Our target was a bacterial YgiT-type zinc finger domain-containing protein.

Target sequence: MDCFHCKSKMVKGMAPFSADRNGYHISWESIPAWVCPQCGEVYFEEDEVNHIQKALEKIDLETVALTSGTASR

Starting nanobody, numbered sequentially along the chain: DVQLVESGGGLVQAGGSLRLSCAASGFLFEVYPMYWGRQAPGKGREWVSGISASKGRAAYASSVKGRFTISRDNAKNTLYLQMNNLKPEDTALYYCAKGSLKDPSEPAYWGQGTQVTVSS

A model of the two together, with the target as the first chain:
Amino acid sequence: MDCFHCKSKMVKGMAPFSADRNGYHISWESIPAWVCPQCGEVYFEEDEVNHIQKALEKIDLETVALTSGTASR
Amino acid sequence: DVQLVESGGGLVQAGGSLRLSCAASGFLFEVYPMYWGRQAPGKGREWVSGISASKGRAAYASSVKGRFTISRDNAKNTLYLQMNNLKPEDTALYYCAKGSLKDPSEPAYWGQGTQVTVSS
């Protein structure tokens, strides 16, 4: 896999992912990813992205229940 | 469901400016490279600009370099194209595109487009 910007050969390693969502902050410190050794660009693979996406969707729903949905019980 | 919705097109005089927006949903926007392409009447689709995921590094076609600026706001899941000093040859349907994680240098999904018309 080649870096989008600098065309260097990317190296499989570990990288953090974090997100600021509506109502919470979350981070994973170490997730498998392709990393450009020249410019530091990070690309996660589809499997990792799918897991992250599923987790965020679930936490979004629970966050609504915790923070705003309780007002309308 | 991946969805890309372009907006901000319109009719503008030569020398004018427009800012295009692309609202993204159904995927984790911040981890994908994103692109703008365009298609003029009777021509094939042309790559215009791209922006990398985490570092936000931009690339441009030579025909728009110095006049167009690509940017992204990962918190808003939105891609932008600032177009300055517009020319009649910039008239086209402008498309937002999502890159692939298998081949980040190649667009994998295209929006429906927003029309930009530049009058002389």

Every structure and binding outcome described here was computed rather than measured.

## Y32R

We began in the binder's CDR1 with Y32R, and this mutant was predicted to be a worse binder than its parent, the starting design. The tyrosine had made a hydrogen bond to target E46. You might expect arginine to suit a glutamate, but the mutant could not be placed reliably on the target. An opposite charge was apparently no substitute for the tyrosine.

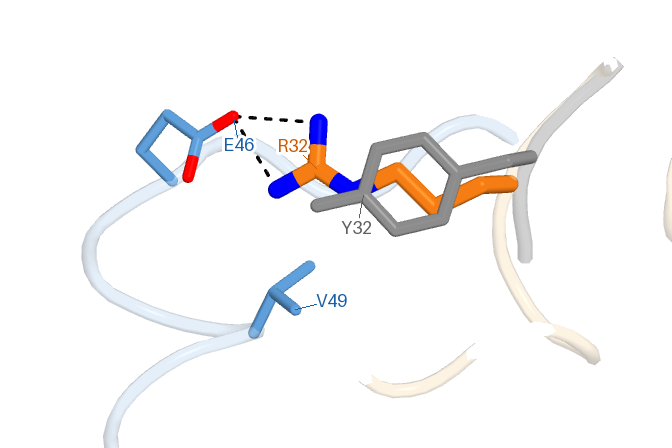
Y32R is shown beside target E46 and V49, with the old side chain gray, the new one orange and the target's residues blue. Only one of the repeated predictions is pictured each time, with dashes for its possible hydrogen bonds; the text goes by what most predictions agree on, which may be fewer bonds.

## A53K

Over in CDR2, A53K left the binder's predicted hold looser than the parent's. The alanine had formed a backbone hydrogen bond with target E41, whereas the lysine mutant gave no trustworthy model of the complex. Where the backbone came that close to the target, a long, charged side chain may have been hard to accommodate.

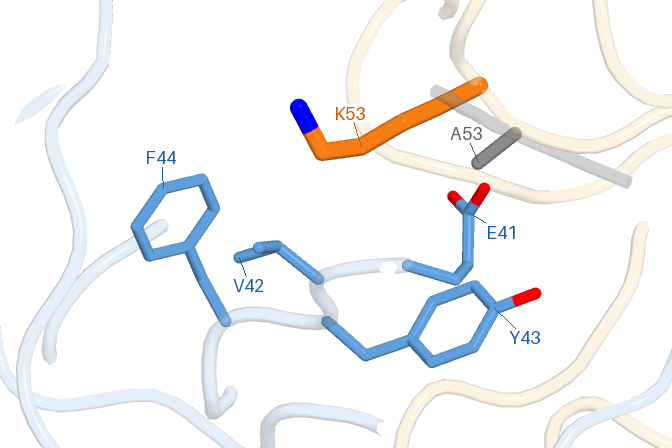
A53K is shown with target E41, V42, Y43 and F44.

## F27S

For F27S, in CDR1, the computed binding outcome was a loss against the parent. The phenylalanine had only grazed target Q53, yet with serine the binding arrangement became uncertain. So faint a contact hardly explained the result. Perhaps the ring supported the shape of the binder's own loop.

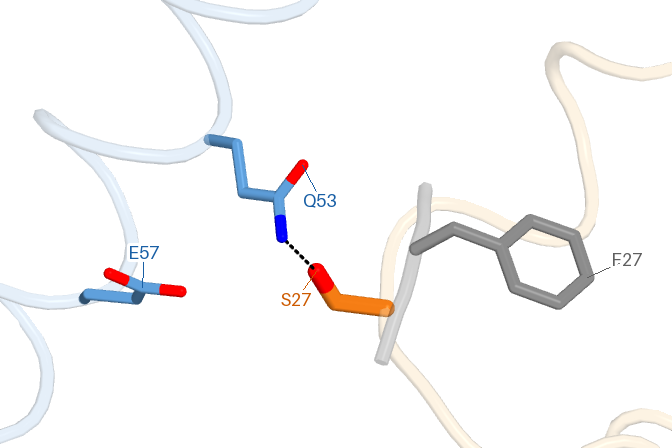
F27S appears near target Q53 and E57.

## S52M

The S52M mutant's predicted affinity sank below the parent's. This CDR2 serine had hydrogen-bonded to target E41, and with methionine no dependable complex emerged. Methionine removed the hydroxyl and added bulk, and either change could have been responsible.

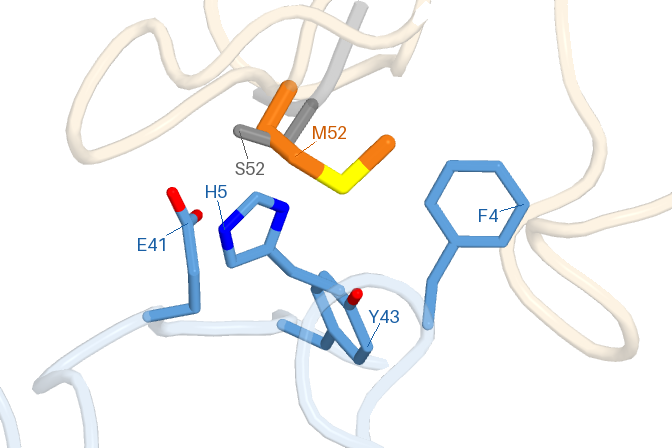
S52M is shown among target F4, H5, E41 and Y43.

## F27Y

Back in CDR1, F27Y was predicted to be about as good a binder as the parent, which we kept. Tyrosine brushed target Q53 just as phenylalanine had. Set beside the serine result, this suggested that the position needed a large ring and could tolerate an added hydroxyl.

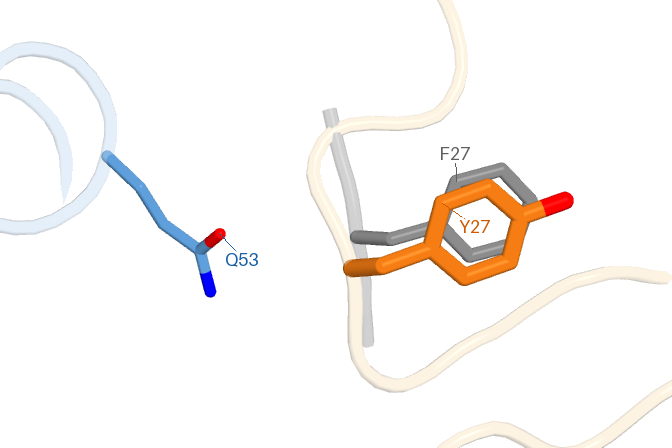
F27Y is drawn beside target Q53.

## S52R

S52R left the modelled hold far looser than the parent's. In principle, arginine could have replaced the serine's hydrogen bond to target E41 with a salt bridge, but the mutant found no convincing way to sit on the target. As with methionine, the space was probably too tight for a long side chain.

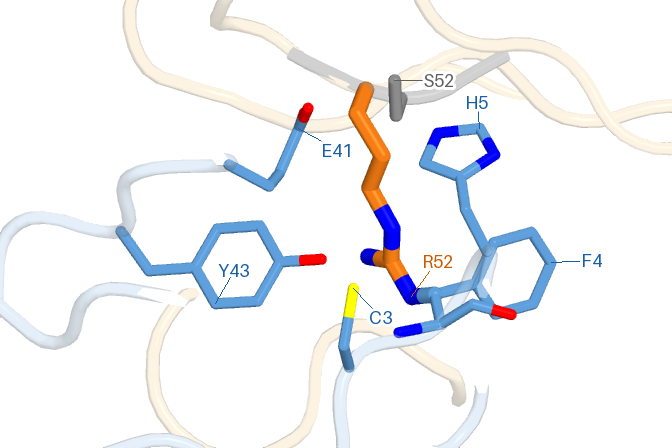
S52R appears with target C3, F4, H5, E41 and Y43.

## L28M

With the parent as our comparison, L28M was a predicted loss. The CDR1 leucine had rested against V49 and I52 on a target helix. Methionine kept both and reached target F17, but binder V31 lost its contact with target F44. The new contact may have come at the cost of the neighbouring fit.

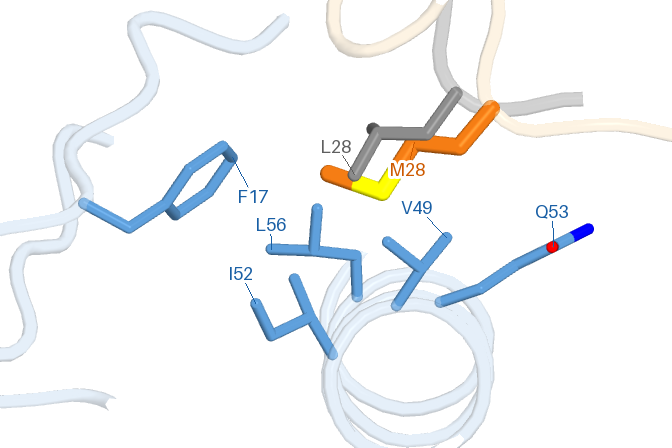
L28M is shown with target F17, V49, I52, Q53 and L56.

## L101D

In CDR3, L101D took the expected affinity below the parent's. Leucine had lain against target E46 and V49, while aspartate put a negative charge close to E46. The mutant probably paid twice, through lost packing and through repulsion.

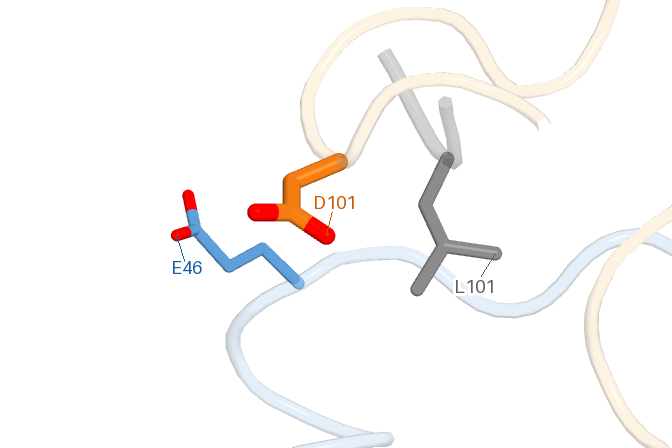
L101D is shown near target E46, with the old binder laid onto the new pose.

## S52D

The S52D mutant was modelled as a worse binder than the parent. Aspartate still touched target E41, but the serine's hydrogen bond gave way to two negative charges side by side. Being short was apparently not enough here, since the glutamate seemed to need a hydrogen-bond donor.

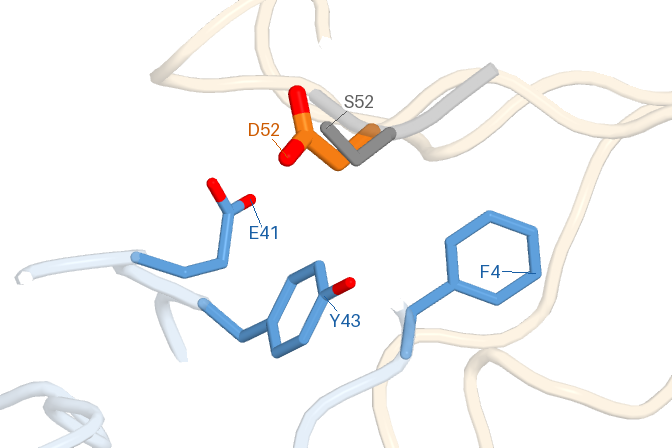
S52D is drawn with target F4, E41 and Y43.

## S52T

S52T left the predicted hold about as it was, and the parent stayed. Threonine preserved the hydrogen bond to target E41 and added packing against that residue and target F4, to no clear benefit. It was the only replacement here that kept a hydroxyl, which probably explained why it was tolerated.

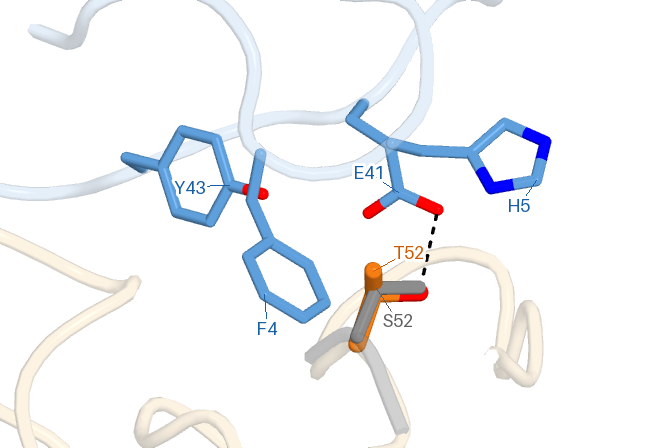
S52T appears among target F4, H5, E41 and Y43.

## Y32I

The computed outcome for Y32I was a loss relative to the parent. Isoleucine's side chain could not make the tyrosine's hydrogen bond to target E46, and the binder's placement became unreliable. Together with the arginine result, this pointed to a need for the tyrosine's ring, its hydroxyl or both.

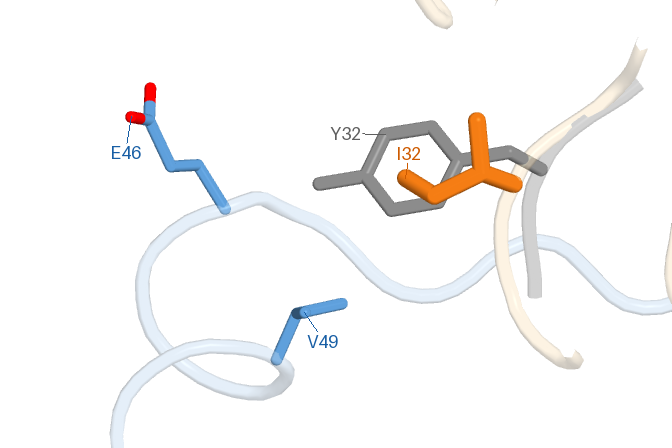
Y32I is shown beside target E46 and V49.

## S54K

The S54K mutant's predicted affinity stayed roughly level with the parent's, so we kept the serine. That CDR2 residue had hydrogen-bonded to target E41 through both backbone and side chain, and also to the backbone of target V42. Lysine retained only the bond from its own backbone to E41, which suggested that the side-chain bonds were dispensable.

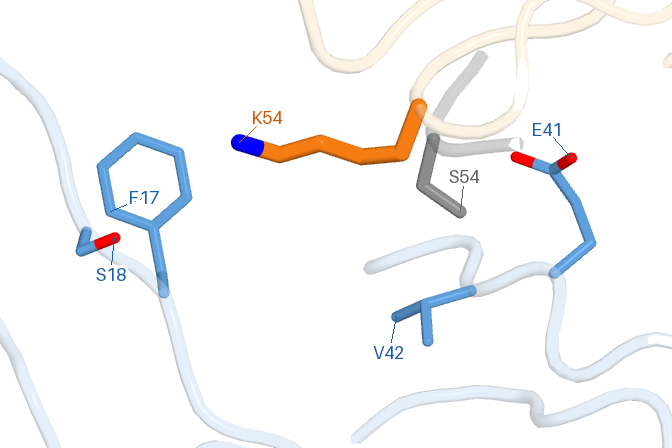
S54K is drawn with target F17, S18, E41 and V42.

## E30Q

E30Q, in CDR1, was predicted to be a better binder than the parent. Glutamate had leaned on target F17. Glutamine did the same and added a hydrogen bond to the backbone of target S18, in a strand. An amide can donate a hydrogen bond where a carboxylate cannot, a plausible source of the gain. This mutant became the parent.

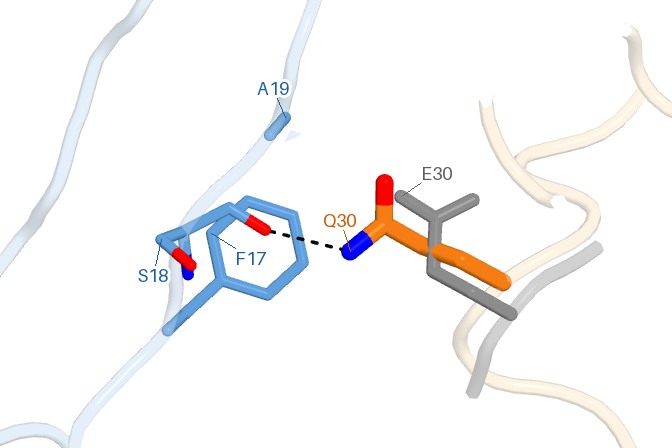
E30Q appears beside target F17, S18 and A19.

## K55G

K55G left the computed hold looser than that of the new parent. The CDR2 lysine had packed against target G40 and E41 and made a backbone hydrogen bond to E41. Glycine kept no consistent contact. Because even the backbone bond disappeared, the loop may have shifted or become more flexible.

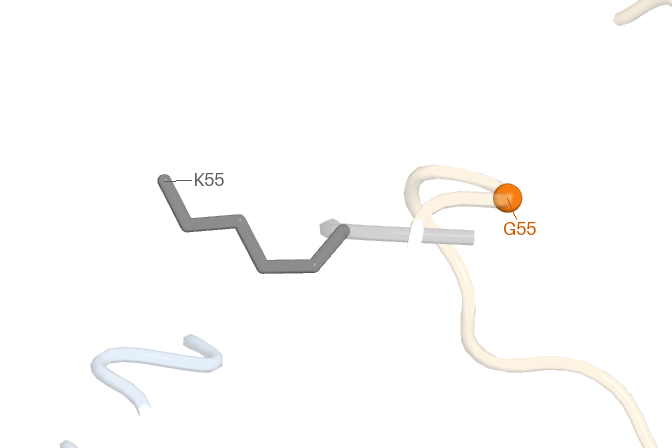
K55G is shown with the old binder laid onto the new pose and no target residue close enough to draw.

## L28I

Against the parent, L28I was a predicted wash and was not carried forward. In this parent, leucine touched target F17, V49 and I52. Isoleucine kept F17 and I52 and traded V49 for Q53. The patch seemed to accept either branched side chain more readily than the longer, more flexible methionine.

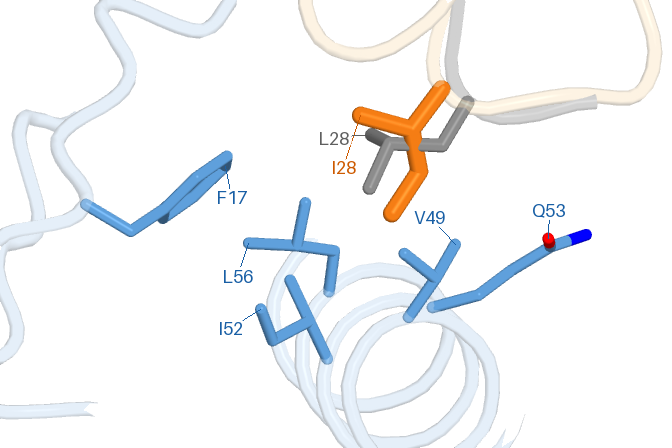
L28I is drawn among target F17, V49, I52, Q53 and L56.

## A53R

The A53R mutant's expected affinity fell below the parent's. Alanine only skimmed target E41 in this parent, while arginine hydrogen-bonded to the backbone of target V42 and lay against Y43 and F44. But binder V31 lost its contact with F44, just as it had with L28M. As with lysine, a long side chain here may have crowded the existing interface.

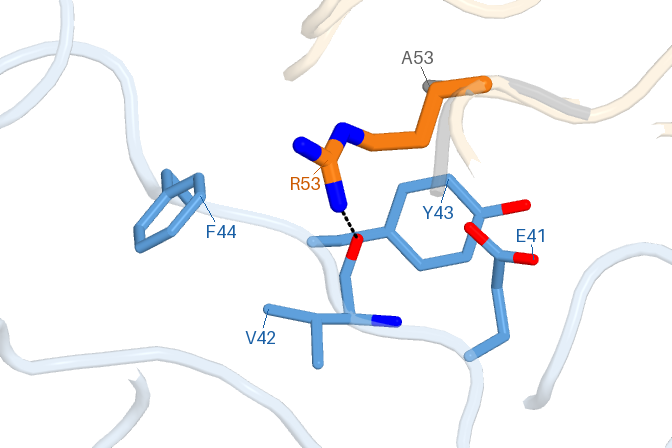
A53R appears with target E41, V42, Y43 and F44.

## R57F

R57F, in CDR2, was modelled as a better binder than the parent. Arginine and phenylalanine both sat against target H5 and C39, so the contacts alone did not explain the gain. A neutral ring may have fitted these loop residues better, or cost less to take out of water. We carried R57F forward alongside E30Q.

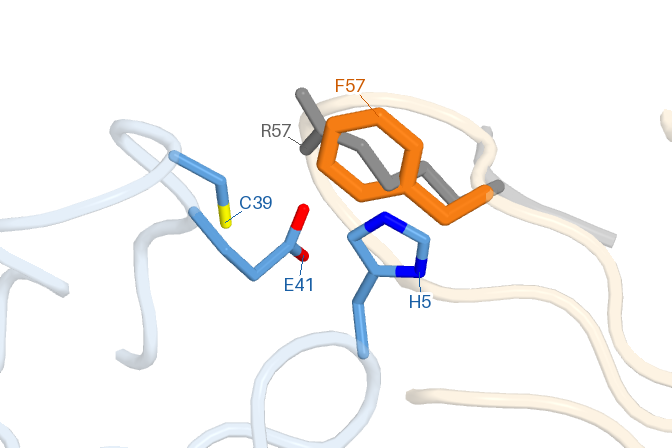
R57F is shown beside target H5, C39 and E41.

## P33T

P33T left the predicted hold tighter than the parent's. The CDR1 proline had touched target Y43, and threonine touched target F4 instead. The new packing may have helped, as might freeing the backbone from proline's ring, but we could not separate the two. P33T joined E30Q and R57F in the parent.

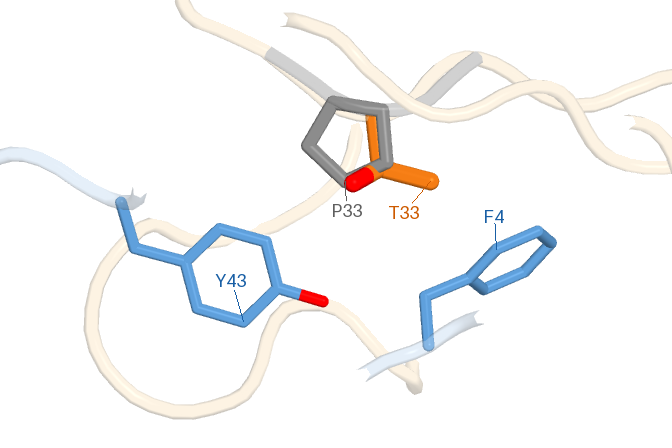
P33T is drawn with target F4 and Y43.

## Q30Y

For Q30Y, the computed outcome was a large loss against the parent. Tyrosine kept the contact with target F17, reached A19 and hydrogen-bonded to R21, but gave up the glutamine's bond to the backbone of S18. That fitted the idea that the S18 bond mattered, although the contacts did not fully explain so steep a drop.

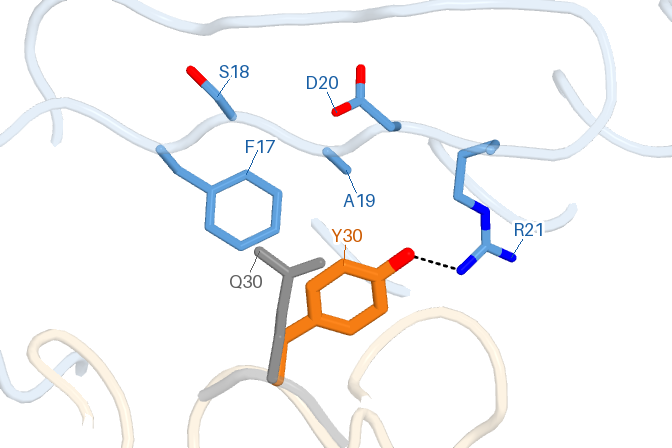
Q30Y appears with target F17, S18, A19, D20 and R21.

## The resulting design

The best design carried E30Q, P33T and R57F. It was predicted to bind far better than the starting nanobody, and its interface was modelled with confidence.

Final sequence: DVQLVESGGGLVQAGGSLRLSCAASGFLFQVYTMYWGRQAPGKGREWVSGISASKGFAAYASSVKGRFTISRDNAKNTLYLQMNNLKPEDTALYYCAKGSLKDPSEPAYWGQGTQVTVSS

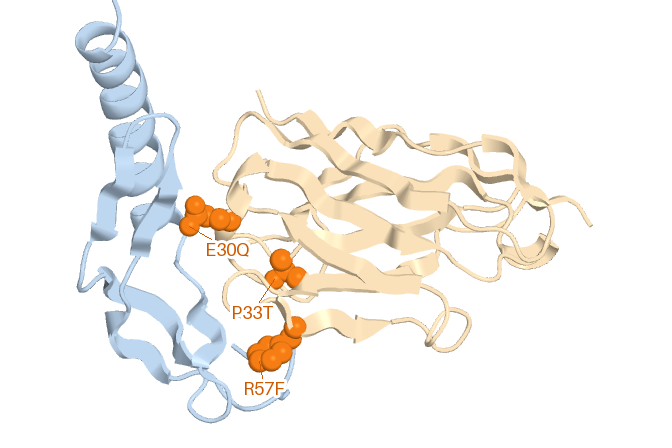
The whole final complex is shown with the target pale blue, the binder pale orange and the side chains that differ from the start as orange spheres.

So what did this target want from a binder? The predictions favored a CDR2 gathered around target E41, with a small hydroxyl side chain at binder position 52 and backbone hydrogen bonds from positions 53 to 55. Position 54 tolerated lysine, but alanine did best at 53, and lysine beat glycine at 55. Nearby, they favored phenylalanine at 57 against target H5 and C39, and threonine at 33 against target F4, which binder Y35 also touched.

On the hydrophobic patch formed by target F17, F44, V49 and I52, they favored leucine or isoleucine at binder position 28, with binder V31 left in contact with F44. Around that patch they preferred glutamine at 30 for the backbone of target S18, tyrosine at 32, leucine at 101 and an aromatic ring at 27.

The things to avoid, by these predictions, were acidic side chains facing target E41 or E46, long side chains at binder positions 52 and 53, tyrosine at 30, and new contacts that came at the expense of the packing between binder V31 and target F44.